# A helical minibinder against an atypical PilZ domain protein

The starting design was a 66-residue minibinder that laid its second and third helices against a mostly helical surface of its target, a cyclic di-GMP receptor atypical PilZ domain-containing protein from Rhodanobacteraceae. All structures and changes in binding described here were computational predictions, not experimental observations.

Starting design: MSFEELLRQARRSRHSMSERDLTYGLMSVFNAVARNPDLSIEDRDIALQVMLVYLQELIRRRRRRR

Target: MNASAWDEFQQLLACEGDWLAELEPLSLPLDERMAAGYAERNLAALGMLDVLDERTAEVSDEDSPLVQDLARMDAKLTALIHIINRVLIPDALTRPRHTLRFNAVGALVPPALAPAGEGALLRIRLDACPSFPLELPVRVERRFPDGRVFLTFENHSDALGEGLERMVFRHHRRRVAVTRQGHGPAA

Structure prediction before any mutation:
Amino acid sequence: MNASAWDEFQQLLACEGDWLAELEPLSLPLDERMAAGYAERNLAALGMLDVLDERTAEVSDEDSPLVQDLARMDAKLTALIHIINRVLIPDALTRPRHTLRFNAVGALVPPALAPAGEGALLRIRLDACPSFPLELPVRVERRFPDGRVFLTFENHSDALGEGLERMVFRHHRRRVAVTRQGHGPAA
Amino acid sequence: MSFEELLRQARRSRHSMSERDLTYGLMSVFNAVARNPDLSIEDRDIALQVMLVYLQELIRRRRRRR
């Protein structure tokens, strides 16, 4: 019995939210150089998200003067990224946000984002790092009667999948933490 | 390549780099520093300068776009 990509997508944890996202046409299959370029940039963006998401959770490192000096320089790098995110994306902030769901398998996009063809580039700007979007080559896997479209990632790699899984897990952990903070005493 | 060599290269080539190359350069330098605890304070400072070179060029191009 072969499980579809749609079945796998539904079984796995996903990010669901309202993001700056867009789709542009992209001819598939990608040549090897284009595919490597997208992979390298996406892995770099996921790496930044790992760092930036971790640092928004307040990291305490106060052991020694040398460790504090290194932490101060890392804070300067992170602050520069935050400045970049505030300065470089004002035009991007005027673009519409879309409710979508995605994980390491693929993305479910609303009718407003539905691509006309079978291949596209899905660009998602996550809140932690909107100046450095994920730019994921996708293939239309399934179009639903309500106009939503399920897309699978073209040229998925183990590294990209692991990076997306970490991002999804961090998103889930934040949602669980918010829910627990909002709970009153259990009955 | 050392960050000093990268800085010289960035200063020479920034105008010929695509926006994607500049953005990738920013991400790559950030990740190289953030994920390498062995970098000296001097190397981190030079890395900040590399990021600034790429950033200034991206800002310059955005101002020209309208």

On binder helix 2, Leu26, Met27 and Phe30 covered a hydrophobic patch that included target Met48, Leu77, Ile81, Ile84 and Phe132. Binder helix 3 followed a target helix from Asp69 to Val87 and reached Leu88 in the loop beyond. Each trial was made from, and compared with, the current lead, which at first was the starting design.

## The hydrophobic patch and its borders

Trial 1 changed binder tyrosine 24 to arginine, leucine 48 to methionine and leucine 58 to valine. The tyrosine had rested on target Glu40, Arg41 and Ala44, the first leucine on Lys76 and Leu77, and the second on Leu88. The variant ranked far worse and could not be placed reliably on the target. An arginine beside target Arg41 may have been repelled, although no edit was tested separately.

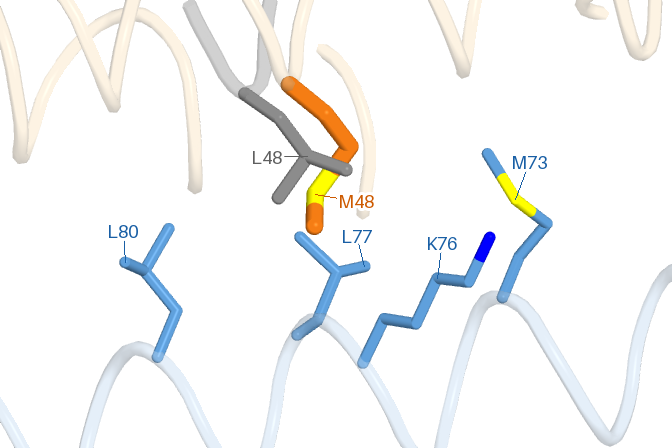
Binder leucine 48 to methionine near target Met73, Lys76, Leu77 and Leu80, with the old side chain gray, the new one orange and target residues blue. Here and below, any dashes link polar atoms that lie close in one sampled model; the description keeps to bonds found in a majority of the models.

Trial 2 changed tyrosine 24 to methionine, asparagine 31 to serine and arginine 44 to lysine. The tyrosine had lain against target Arg41, and the asparagine had hydrogen-bonded to the backbone of target Ala44 and Met48. The arginine had touched target Leu70 and Met73 and formed a salt bridge with Asp74. This design was predicted to bind far worse. No dependable complex emerged, but the shorter replacements might have fallen short of their partners.

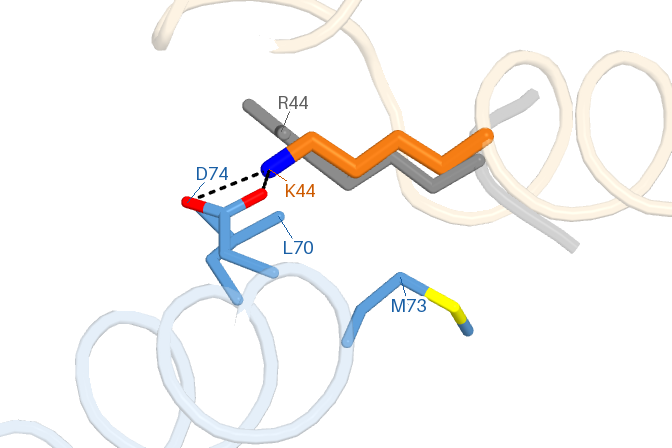
Binder arginine 44 to lysine beside target Leu70, Met73 and Asp74.

Trial 3 combined arginine 20 to histidine, phenylalanine 30 to leucine and methionine 51 to tyrosine. The arginine had paired with target Glu135, the phenylalanine had sat among Met48, Val51, Leu77 and Ile81, and the methionine had met Leu80. The result was a much poorer predicted binder, with an uncertain position. Removing one ring and adding another elsewhere plausibly spoiled the fit to the patch.

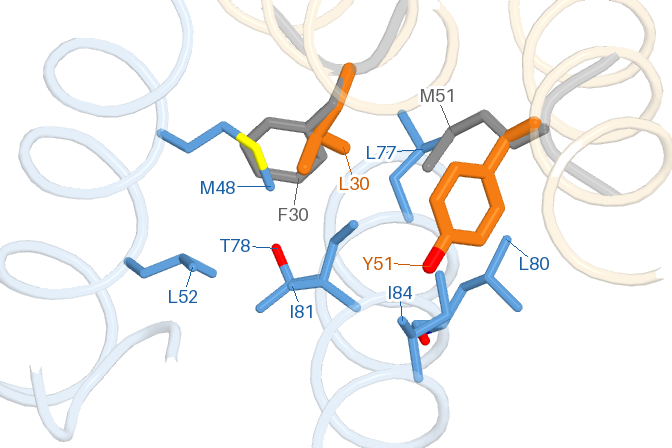
Binder phenylalanine 30 to leucine and methionine 51 to tyrosine, overlaid on the earlier pose, with target Met48, Leu77, Leu80 and Ile81.

Trial 4 changed only arginine 20 to tyrosine. Besides its salt bridge, the arginine had leaned on target Arg41, close to the positive charges of both that residue and Arg123. The edit was predicted to be neutral and was not kept. Binder Tyr20 stayed against target Arg41 and added a backbone hydrogen bond to it, while binder Tyr24 lost target Ala44. Relief of repulsion may have offset the missing salt bridge.

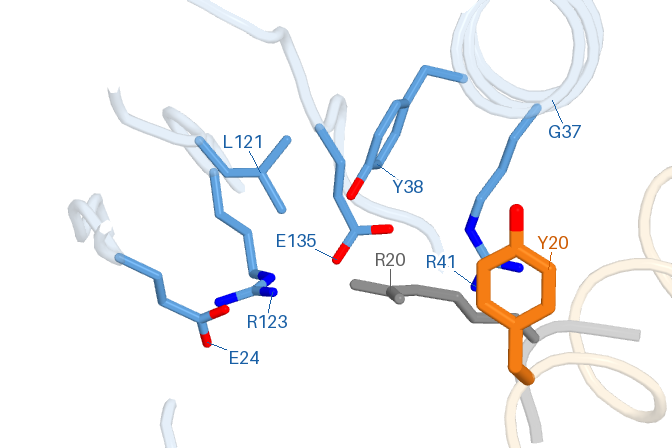
Binder arginine 20 to tyrosine among target Arg41, Arg123 and Glu135.

Trial 5 changed leucine 26 to tyrosine, leucine 48 to threonine and leucine 58 to phenylalanine. The first leucine had contacted target Ile84 and Phe132, the second Lys76 and Leu77, and the third Leu88. The combination ranked far worse and gave no trustworthy pose. Burying hydroxyl groups against nonpolar residues is costly, which offered one possible explanation.

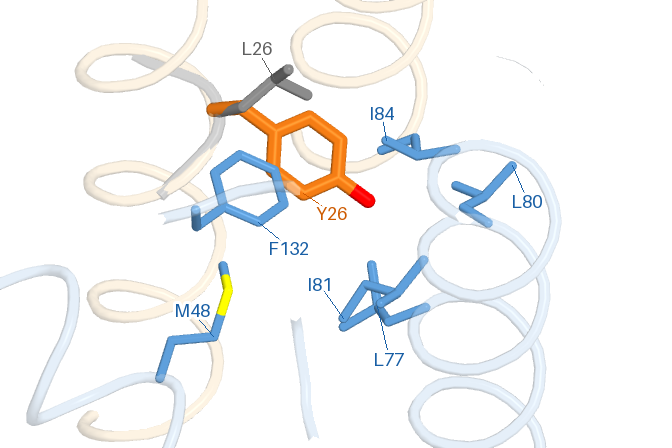
Binder leucine 26 to tyrosine near target Met48, Ile81, Ile84 and Phe132.

In trial 6, the edits were phenylalanine 30 to methionine, isoleucine 41 to histidine and isoleucine 59 to tryptophan. The phenylalanine had filled the middle of the patch, and the isoleucines had touched target Asp69 and Val87, respectively. Together the edits were predicted to be strongly deleterious, leaving the binding mode unresolved. As in trial 3, loss of the central ring may have contributed.

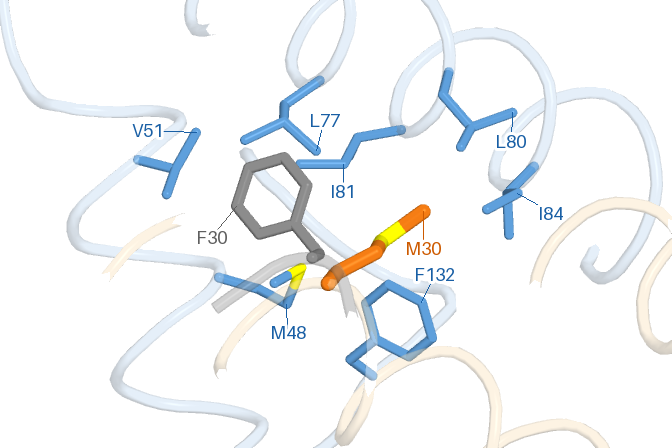
Binder phenylalanine 30 to methionine among target Met48, Val51, Leu77 and Ile81.

## Along the two contact helices

Trial 7 changed isoleucine 59 to valine, at the contact with target Val87. The variant ranked about the same, and the current lead was retained. Binder Val59 only grazed target Val87 and Leu88, suggesting that close packing at this edge mattered little.

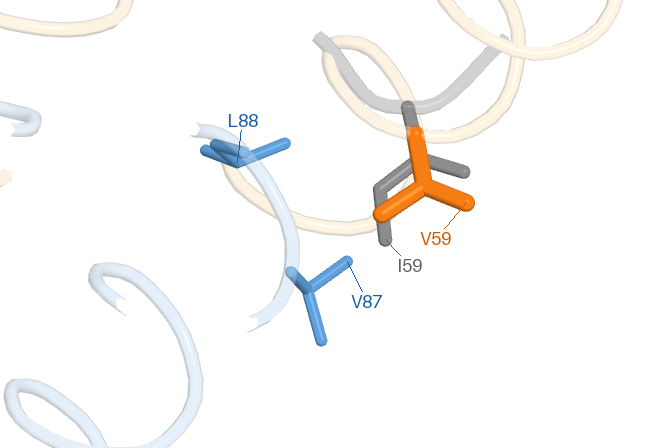
Binder isoleucine 59 to valine beside target Val87 and Leu88.

Trial 8 changed asparagine 31 to proline. The asparagine had lain over target Gly47 while hydrogen-bonding to the neighboring backbone. This single edit produced a far poorer predicted binder that could not be positioned with confidence. Proline cannot donate hydrogen bonds and tends to kink helices, so it probably disturbed helix 2 as well as the local contact.

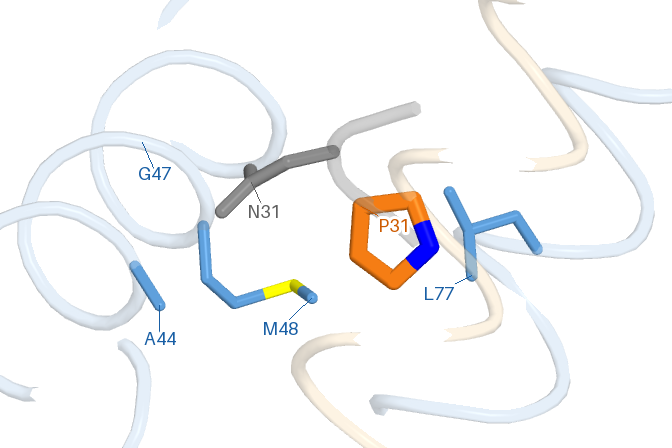
Binder asparagine 31 to proline facing target Ala44, Gly47 and Met48.

Trial 9 changed aspartate 45 to glutamate. The aspartate had only brushed target Met73. The variant was predicted to bind better and became the current lead. Binder Glu45 now rested against target Met73, probably because the extra methylene extended its reach. Glutamate's greater preference for helices may also have helped.

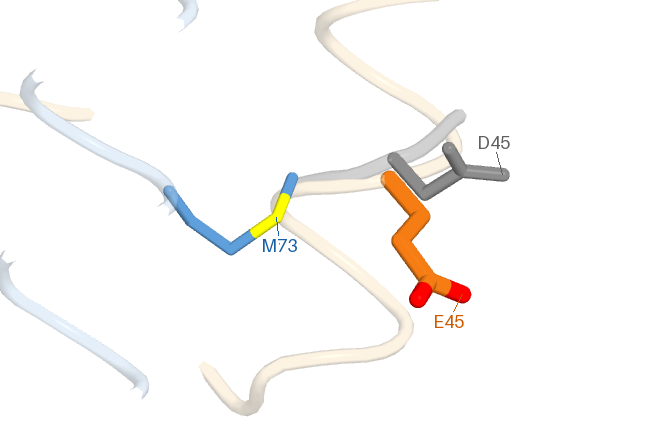
Binder aspartate 45 to glutamate next to target Met73.

Trial 10 combined arginine 35 to asparagine, isoleucine 41 to phenylalanine and leucine 48 to aspartate. The arginine had scarcely reached target Leu43, whereas the isoleucine had contacted Asp69 and Leu70, and the leucine Leu77. The design ranked far worse, with no reliable structure of the complex. A carboxylate facing target Leu77 was a likely liability, though its effect was not isolated.

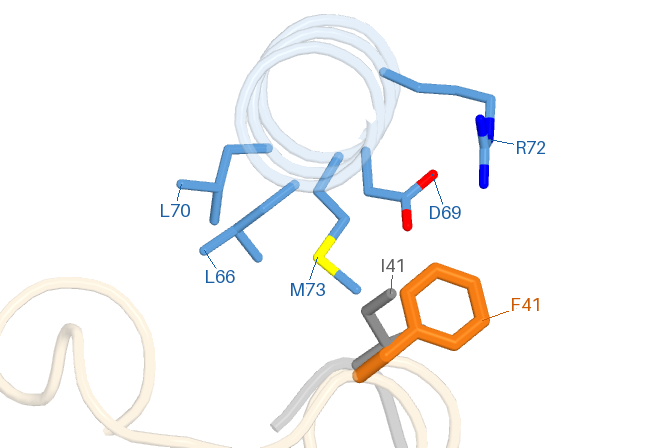
Binder isoleucine 41 to phenylalanine near target Leu66, Asp69, Leu70 and Met73.

## Helix 2, from the charged rim to the center

Trial 11 changed arginine 20 to glutamate, reversing a charge that had paired with target Glu135 near Arg41 and Arg123. The edit was predicted to be deleterious and was dropped. Binder Glu20 formed a salt bridge with target Arg41, binder Arg35 formed one with target Asp50, and binder Leu48 reached target Met73. These gains did not explain the outcome, although the lost pairing with target Glu135 may have mattered in this background.

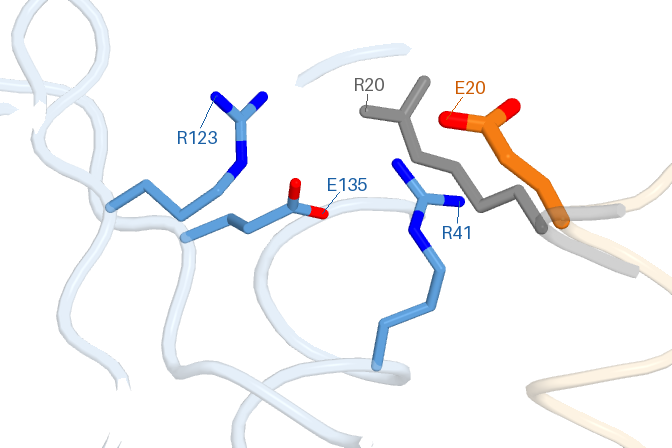
Binder arginine 20 to glutamate among target Arg41, Arg123 and Glu135.

Trial 12 changed threonine 23, phenylalanine 30 and asparagine 31 each to isoleucine. The threonine had touched target Phe132, the phenylalanine had spanned Met48, Val51, Leu52, Leu77 and Ile81, and the asparagine had bonded to the target backbone. The variant was predicted to bind much worse. Binder Ile23 kept target Phe132, but binder Ile30 missed target Val51 and Leu52, and binder Ile31 packed without hydrogen bonds. Elsewhere, binder Met27 lost target Ala44 and Ala45, and binder Arg44 lost its salt bridge, although binder Arg35 gained one with target Asp50. A less complete fit at the center was a plausible cause.

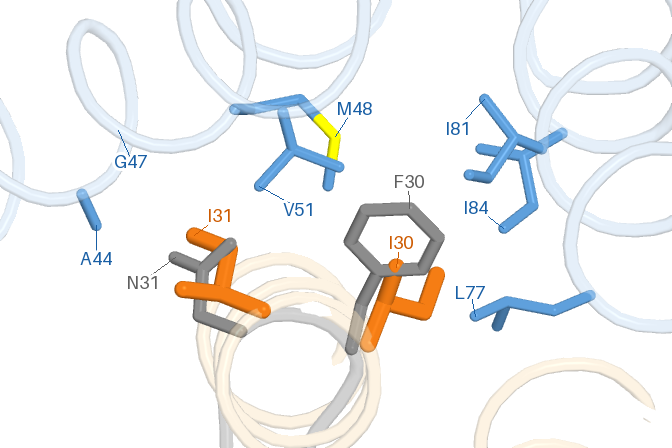
Binder phenylalanine 30 and asparagine 31, each changed to isoleucine, with target Ala44, Gly47, Met48, Val51 and Leu77.

Trial 13 changed arginine 20 to tyrosine, leucine 26 to tryptophan and leucine 52 to isoleucine. The arginine had contacted target Arg41 and Glu135, the first leucine Ile84 and Phe132, and the second Leu80. This design ranked far better, and all three edits passed into the current lead.

Binder Trp26 kept the leucine's partners and added target Met48, Leu80 and Ile81. Binder Ile52 remained on target Leu80, and the tyrosine behaved as in trial 4. Binder Thr23 and Arg35 gained hydrogen bonds to target Arg41 and the Gly47 backbone, respectively, while some contacts disappeared, including the salt bridge to target Asp74. Since the tyrosine alone had been neutral, fuller coverage of the patch by the large indole ring was the likeliest explanation, but no variant isolated it.

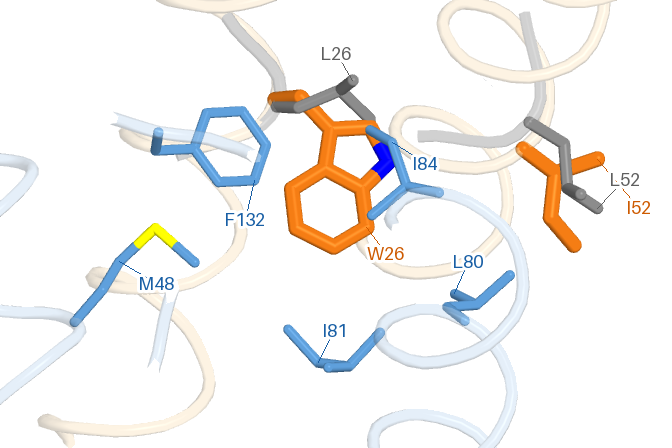
Binder leucine 26 to tryptophan and leucine 52 to isoleucine, with target Met48, Leu80, Ile81, Ile84 and Phe132.

## The periphery of the interface

Trial 14 changed glutamate 4 to glutamine, tyrosine 20 to glutamate and glutamate 57 to glutamine. Only the tyrosine had held a steady contact, with target Arg41. The set was predicted to be highly deleterious and yielded no credible pose. The contacts did not account for so large an effect.

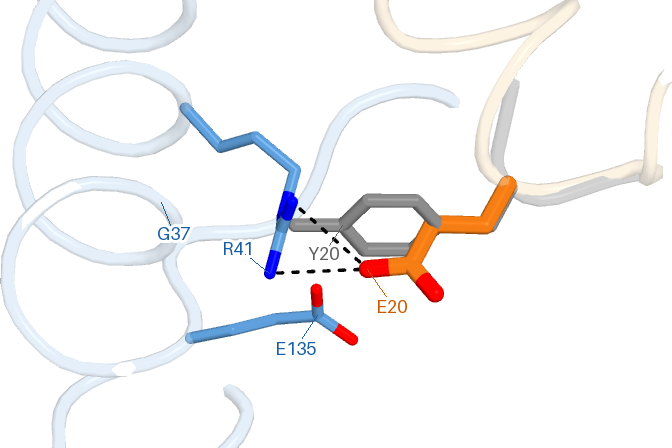
Binder tyrosine 20 to glutamate near target Gly37, Arg41 and Glu135.

Trial 15 combined tyrosine 20 to glutamate with valine 33 to isoleucine and alanine 34 to lysine. The tyrosine had engaged target Arg41 and the alanine Val51, while the valine had no consistent partner. The variant was a better predicted binder and became the current lead. Binder Lys34 still touched target Val51, but neither of the other new residues made a lasting contact. Binder Thr23 moved from target Arg41 and Phe132 to Leu88, and binder Phe30 gained target Ala44. Target Glu40 lost binder Tyr24 but hydrogen-bonded to binder Ser28. These shifts suggested that helix 2 had settled differently. Given trials 11 and 14, glutamate at position 20 was perhaps merely tolerated in this company.

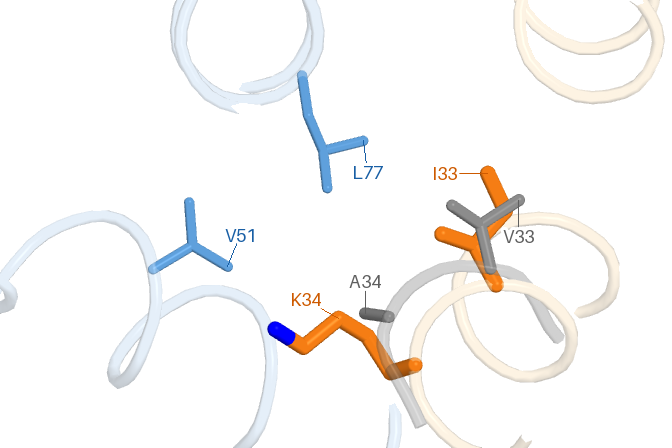
Binder alanine 34 to lysine and valine 33 to isoleucine, with the old binder overlaid on the new pose, near target Val51 and Leu77.

Trial 16 changed threonine 23 to glutamate, tyrosine 24 to phenylalanine and arginine 62 to lysine. The threonine had touched target Leu88 and the tyrosine Arg41. The arginine had covered target Val87 and Leu88, hydrogen-bonding to the former's backbone. The design ranked far worse. Binder Glu23 lay on target Phe132, and binder Phe24 on target Glu40, Arg41 and Ala44. Binder Lys62 shifted to target Pro90 and a salt bridge with Asp91. Despite added contacts around target Met48, binder Trp26 lost target Leu80, and binder Ser28 lost its hydrogen bond. Placing a charge against a nonpolar ring and releasing the backbone bond may have outweighed the gains.

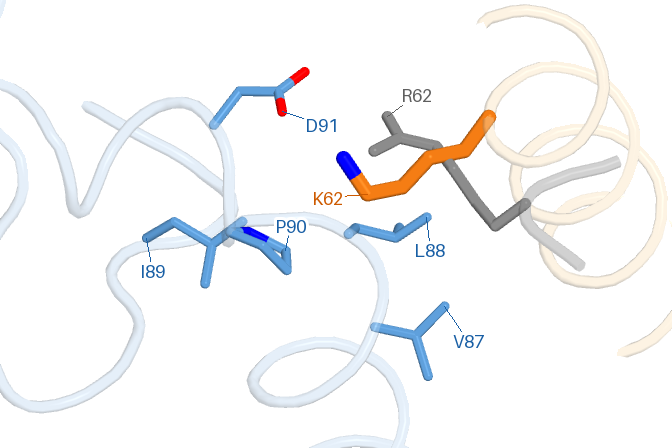
Binder arginine 62 to lysine beside target Val87, Leu88, Pro90 and Asp91.

Trial 17 joined threonine 23 to glutamate and tyrosine 24 to phenylalanine with glutamine 49 to glutamate. The first two residues had touched target Leu88 and Arg41, respectively, and the glutamine had no stable contact. The variant was predicted to bind far worse, and its placement was uncertain. The edits shared with trial 16 were probably responsible, with the added charge the more suspect, though the two were never separated.

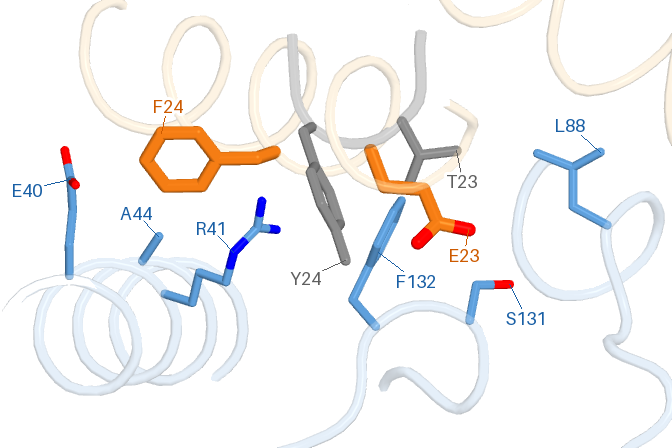
Binder tyrosine 24 to phenylalanine and threonine 23 to glutamate, with target Glu40, Arg41, Ala44, Leu88 and Phe132.

## The interface as a whole

The best design overall came from trial 15 and ranked far better than the start. It carried arginine 20 to glutamate, leucine 26 to tryptophan, valine 33 to isoleucine, alanine 34 to lysine, aspartate 45 to glutamate and leucine 52 to isoleucine. Its interface was predicted with confidence.

Final design: MSFEELLRQARRSRHSMSEEDLTYGWMSVFNAIKRNPDLSIEDREIALQVMIVYLQELIRRRRRRR

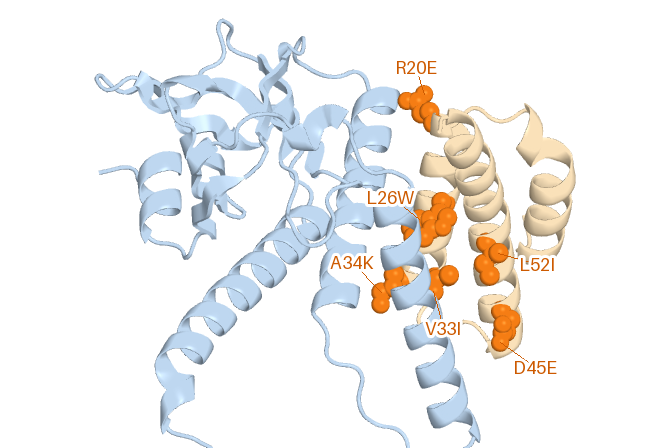
The final complex, with the target pale blue, the binder pale orange and side chains that differ from the start as orange spheres.

The predictions favored large aromatic residues at binder positions 26 and 30, where tryptophan and phenylalanine covered the patch around target Met48 and Ile81, with binder Met27 alongside and Asn31 bonding to the target backbone. On helix 3, the favored designs kept nonpolar side chains at positions 48, 51, 52, 55 and 58, facing the target from Leu77 to Leu88. Glutamate was preferred to aspartate at binder position 45, where it finally both touched target Met73 and paired with Lys76. Binder position 59 tolerated valine, and the preference at position 20 depended on context.

The predictions disfavored proline at binder position 31. On the weaker evidence of combined edits, they also argued against shrinking binder Phe30, replacing binder Tyr24, placing an acid at position 23 or putting polar side chains at position 48.